# Substitutions in a nanobody designed against YqeC

The target was the selenium-dependent hydroxylase accessory protein YqeC from Roseburia.

Target sequence: MSYIISYVGAGGKTSSIYQDAAAFVNEGKKVMITTTTHMYVPKDRVFIDGREKSCEKLREEVAGILKKNGICVCGTILSDNKKTEIYAVGKCAGNDAVEEQQKMEPEKFKTLSVKQLTAVCKEADVVLIEADGAAHKAAKAPEAWEPAVYAQSNKVVIVMGLHAVGGSVDEVCHRPECVKEALDCDGAHLLTRTDLDVLMAVYEKKIGQQFPGMETERRYFIKSS

Starting nanobody, numbered sequentially: DVQLVESGGGLVQAGGSLRLSCAASGFTSSGVEMSWGRQAPGKGREWVSGIKLKTGIQAYASSVKGRFTISRDNAKNTLYLQMNNLKPEDTALYYCARHEKEGGFLAEYWGQGTQVTVSS

All structures and binding effects described here were computed, not measured in experiments.

## 1. I57→L

The first variant substituted leucine for the binder's I57, a CDR2 residue that grazed target L183 and V198. With I57→L, predicted binding went down, and the starting design remained the incumbent. The variant could not be placed reliably on the target. Since the two side chains are isomers, the position of the branch may have mattered.

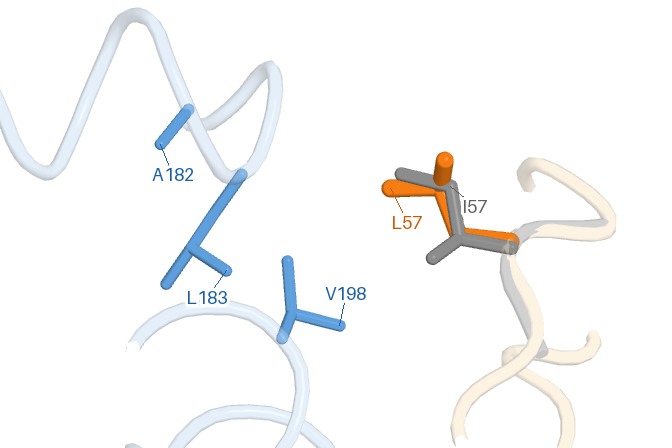
I57→L near target A182, L183 and V198, with the old side chain gray, the new one orange and target residues blue. The close-ups each come from a single predicted structure, whose polar contacts are dashed; the discussion ignores those that don't recur across predictions.

## 2. E33→Y and I51→T

In the binder's CDR1, E33 hydrogen-bonded to target T192 and T194 and rested against T192, while I51 in CDR2 just reached T194. The modelled interaction suffered badly with E33→Y and I51→T. No dependable pose emerged. An oversized ring or a disturbed nanobody core could have been responsible, but the pair did not separate these possibilities.

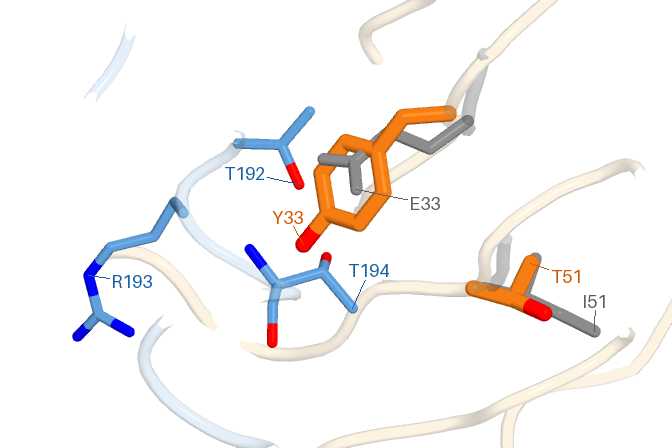
E33→Y and I51→T laid onto the earlier pose, beside target T192, R193 and T194.

## 3. V32→L

The binder's V32, in CDR1, lightly touched target H189 and T192. Carrying V32→L, the computed complex appeared more stable, and this variant became the incumbent. Leucine only brushed H189, but elsewhere the backbone of binder Y60 gained a hydrogen bond to target R218. The benefit may therefore have come from a subtle change in how the nanobody sat.

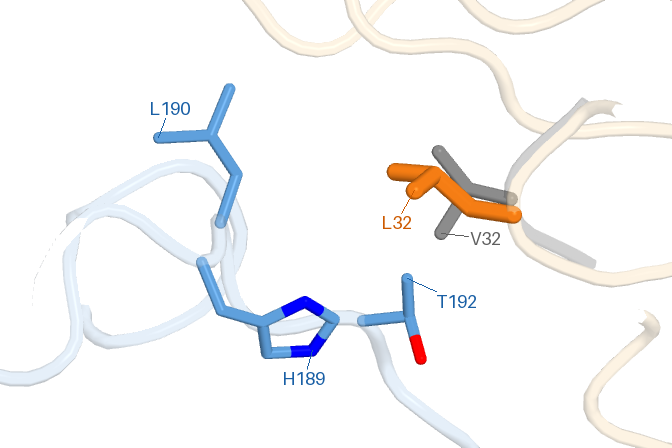
V32→L beside target H189, L190 and T192.

## 4. A59→Q

The binder's A59, in CDR2, lay against D197 on a target helix. When A59→Q was made, predicted binding fell sharply. The variant had no trustworthy pose, plausibly because a space suited to a methyl group could not hold glutamine's longer, polar side chain.

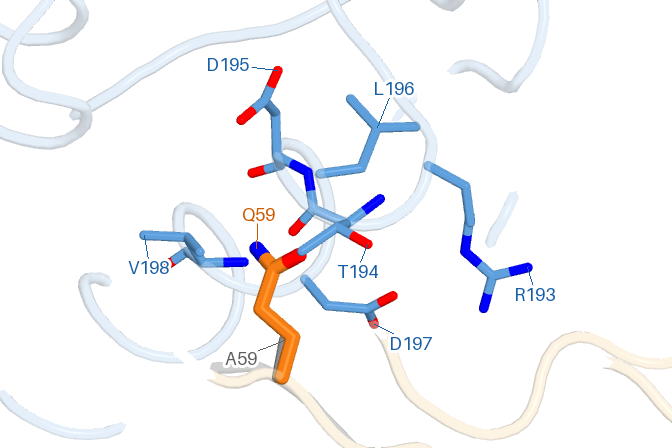
A59→Q laid onto the earlier pose, with target residues R193 through V198.

## 5. L32→Y

Tyrosine replaced the incumbent's L32, which made glancing contact with target H189. The predicted interaction between the target and the L32→Y variant suffered greatly. Its placement was uncertain, so no new contacts could be assigned. A rigid aromatic ring may have fitted CDR1 less readily than leucine.

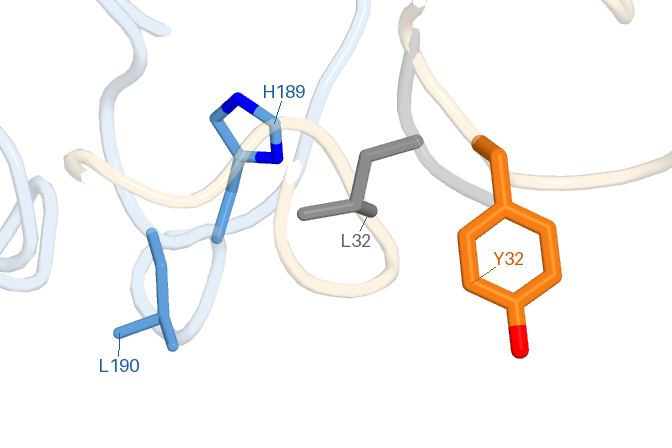
L32→Y superposed on the earlier pose, near target H189 and L190.

## 6. G50→S and I51→L

The binder's G50 and I51, neighbors in CDR2, each skimmed target T194. Carrying G50→S and I51→L, the modelled complex appeared far less stable than the incumbent. No convincing arrangement was found. Serine added a side chain where there had been none and leucine moved a branch point, and either could have upset the fit.

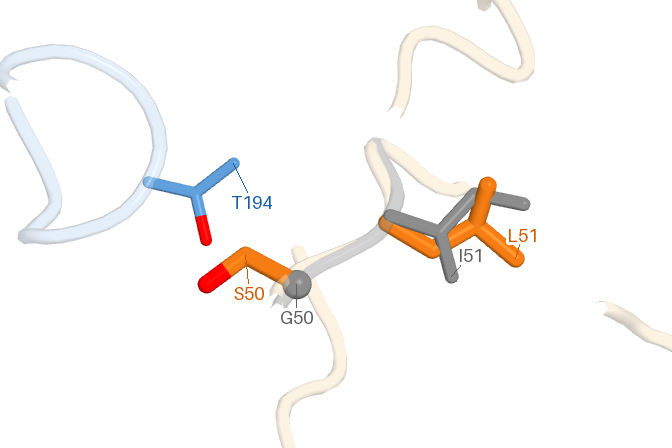
G50→S and I51→L laid onto the earlier pose, next to target T194.

## 7. L32→P

This variant put proline in place of the binder's L32, at the fringe of target H189. With L32→P, expected binding dropped steeply, and the pose was left unresolved. Proline restricts the backbone and lacks an amide hydrogen, so it may have distorted CDR1.

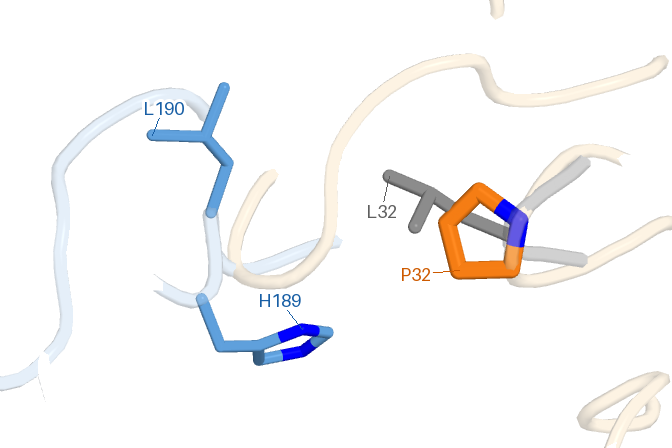
L32→P superposed on the earlier pose, near target H189 and L190.

## 8. G50→K

Lysine replaced the binder's G50, which had only marginal contact with target T194. The computed interaction with the G50→K variant suffered severely. No reliable pose was obtained. Glycine can let a partner approach closely while touching little itself, and a long, charged side chain probably obstructed that approach.

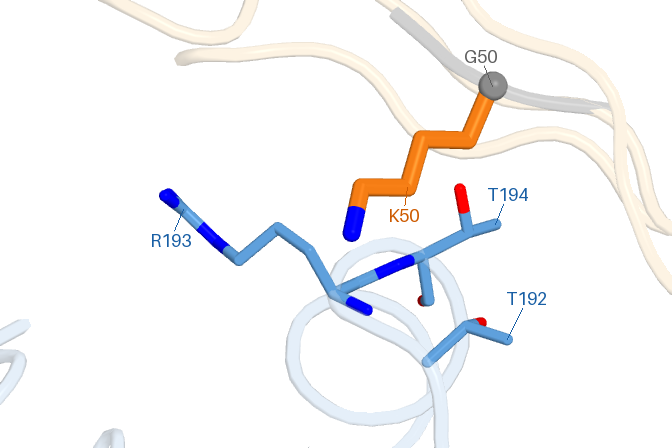
G50→K laid onto the earlier pose, with target T192, R193 and T194.

## 9. T55→N

The binder's T55, in CDR2, leaned on target D184. Carrying T55→N, the predicted complex appeared more stable, giving a new incumbent with both L32 and N55. Asparagine exchanged that packing for a hydrogen bond to the backbone of target L183. Its amide reaches farther than threonine's hydroxyl, which likely suited the exposed backbone where a target helix gives way to a loop.

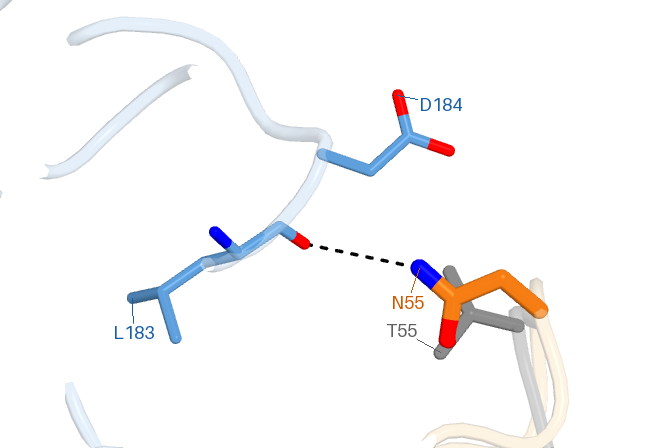
T55→N beside target L183 and D184.

## 10. G50→L

The binder's G50, still just in reach of target T194, was next changed to leucine. With G50→L, predicted binding went far down. This variant could not be positioned with confidence either. That a hydrophobic side chain fared poorly, like a charged one, suggested a shortage of room.

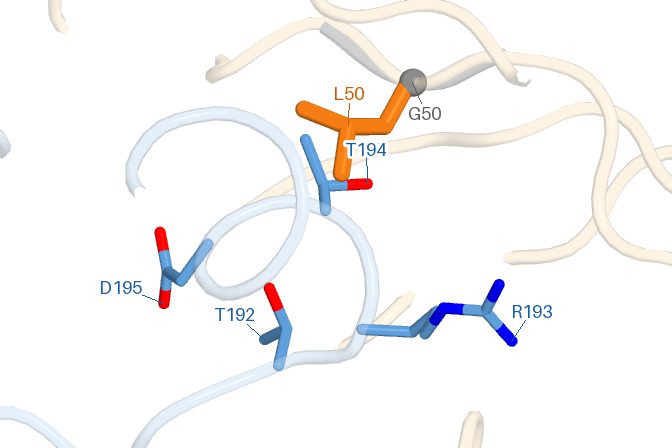
G50→L superposed on the earlier pose, with target residues T192 through D195.

## 11. A59→G and L106→E

In the incumbent, A59 sat against target D197 and V198, and L106 in CDR3 nestled among target G166, L190 and T192. The modelled interaction suffered heavily with A59→G and L106→E. There was no credible pose to inspect. Removing a packing methyl group, putting a charge beside the nonpolar L190, or both could account for the loss.

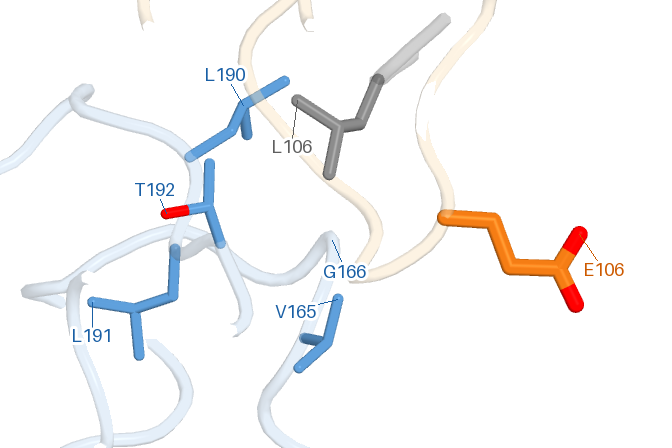
L106→E laid onto the earlier pose, among target V165, G166, L190, L191 and T192.

## 12. L32→F

Phenylalanine replaced the binder's L32, which in this incumbent grazed target L190. Carrying L32→F, the computed complex appeared much less stable. Its geometry remained uncertain. Because phenylalanine lacks tyrosine's hydroxyl, ring bulk was the likelier explanation for both aromatic results.

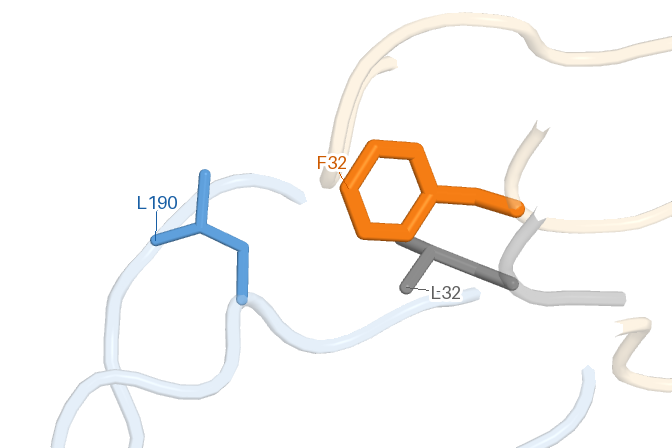
L32→F next to target L190.

## 13. N55→L

The binder's N55 hydrogen-bonded to the backbone of target L183. When N55→L was made, predicted binding went down. Leucine rested on target D184 instead. The binder also lost the hydrogen bonds from W47 to target T194 and from the Y60 backbone to target R218, along with I57's packing against target V198. Leucine resembles asparagine in size, so the polar amide probably helped to seat the wider interface.

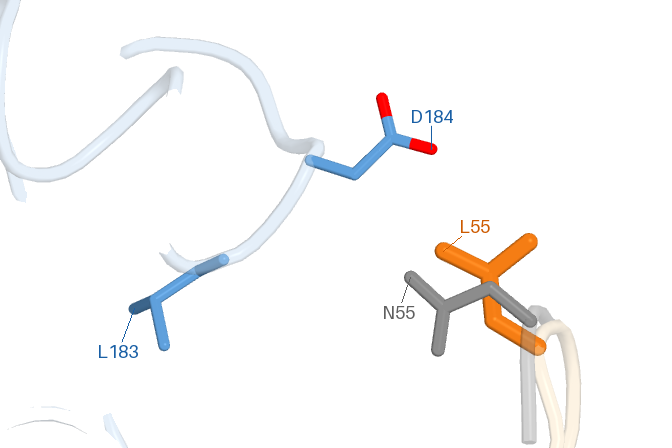
N55→L beside target L183 and D184.

## 14. E33→T and F105→K

The binder's E33 hydrogen-bonded to target T192 and T194 and pressed on T192, but lay near the likewise negative D195. Binder F105, in CDR3, scarcely met target L190. The predicted interaction benefited from E33→T and F105→K, and both joined the incumbent.

T33 packed against target T192 and T194, while K105 still only brushed L190. Binder L32 gained packing with target T192 as L106 lost it, K52 settled against target L183, and S62 formed a hydrogen bond to target R218. Relief of charge repulsion may have outweighed glutamate's lost hydrogen bonds, although neither substitution was tested alone.

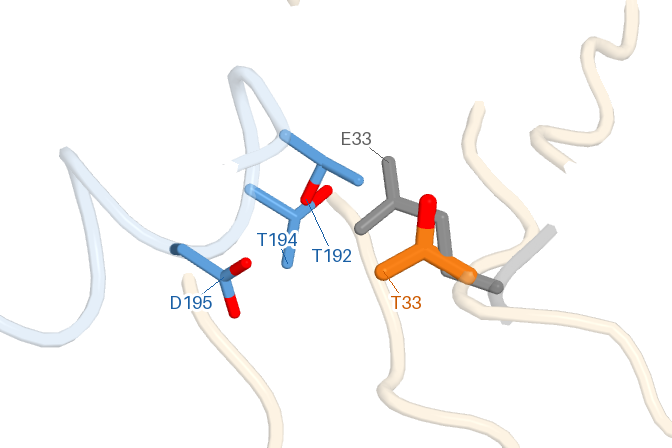
E33→T with target T192, T194 and D195.

## 15. I51→L and Q58→Y

In the binder's CDR2, I51 made faint contact with target T194, and Q58 with target V198. Carrying I51→L and Q58→Y, the modelled complex appeared far less stable than the incumbent. The pose shifted, and neither new residue kept a consistent target contact. Binder S62 lost its hydrogen bond to target R218, and binder K65 no longer lay near that like charge. All three variants altering I51 had fared poorly, hinting at a structural role, but each carried a second substitution.

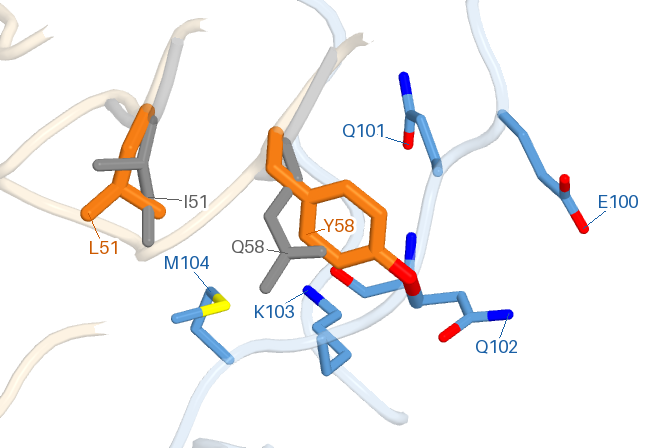
Q58→Y and I51→L, with the old binder laid onto the new pose near target E100, Q101, Q102, K103 and M104.

## 16. K52→Y and H99→T

The binder's K52, in CDR2, formed a salt bridge with target D195 and lay along L183, while H99 in CDR3 contacted target T192. With K52→Y and H99→T, expected binding fell greatly. No well-defined pose resulted. Tyrosine could not preserve the salt bridge, a plausible cost, but shortening residue 99 may also have contributed.

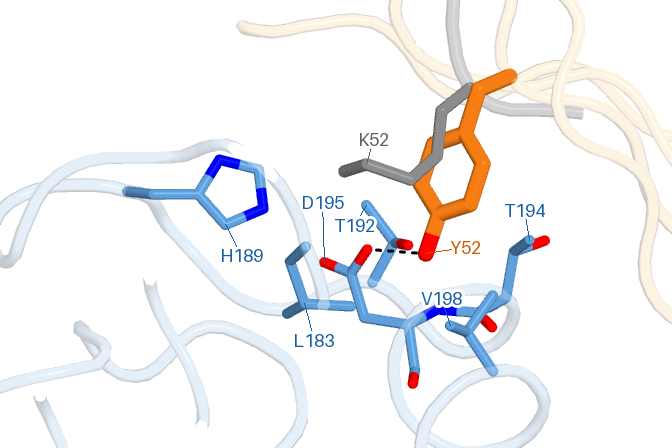
K52→Y among target L183, H189, T192, T194, D195 and V198.

## The final design and the target's preferences

Variant 14 was the best overall, carrying V32→L, E33→T, T55→N and F105→K. It was predicted to bind far better than the starting nanobody, with a confidently modelled interface.

Final sequence: DVQLVESGGGLVQAGGSLRLSCAASGFTSSGLTMSWGRQAPGKGREWVSGIKLKNGIQAYASSVKGRFTISRDNAKNTLYLQMNNLKPEDTALYYCARHEKEGGKLAEYWGQGTQVTVSS

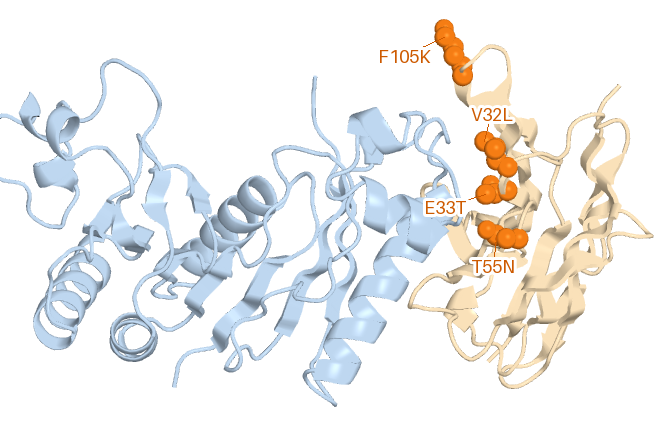
The final complex, with the target pale blue, the binder pale orange and side chains that differ from the start as orange spheres.

The predictions favored a binder that covered the target from L183 to V198. At the center, binder L32, T33 and H99 gathered around target T192, while framework W47 lay across target R193, T194 and D197 and hydrogen-bonded to T194. Binder I57 and A59 covered target V198, and L106 met target G166.

Polar contacts surrounded this packing. The favored binder offered a positive K52 to target D195, with a neutral residue at position 33, and an amide at position 55 to the target L183 backbone. Binder K101 bonded to the backbone of target A188 and rested on L190. The binder's Y60 backbone and S62 held target R218, despite the nearby positive charge of binder K65.

Single substitutions favored leucine at binder position 32 over valine, aromatics or proline, and asparagine at 55 over threonine or leucine. They also favored keeping I57 and avoiding long side chains at G50 and A59. Less certainly, because the evidence came from pairs, the predictions argued for preserving binder I51, K52, H99 and L106, and for keeping acidic side chains away from target D195.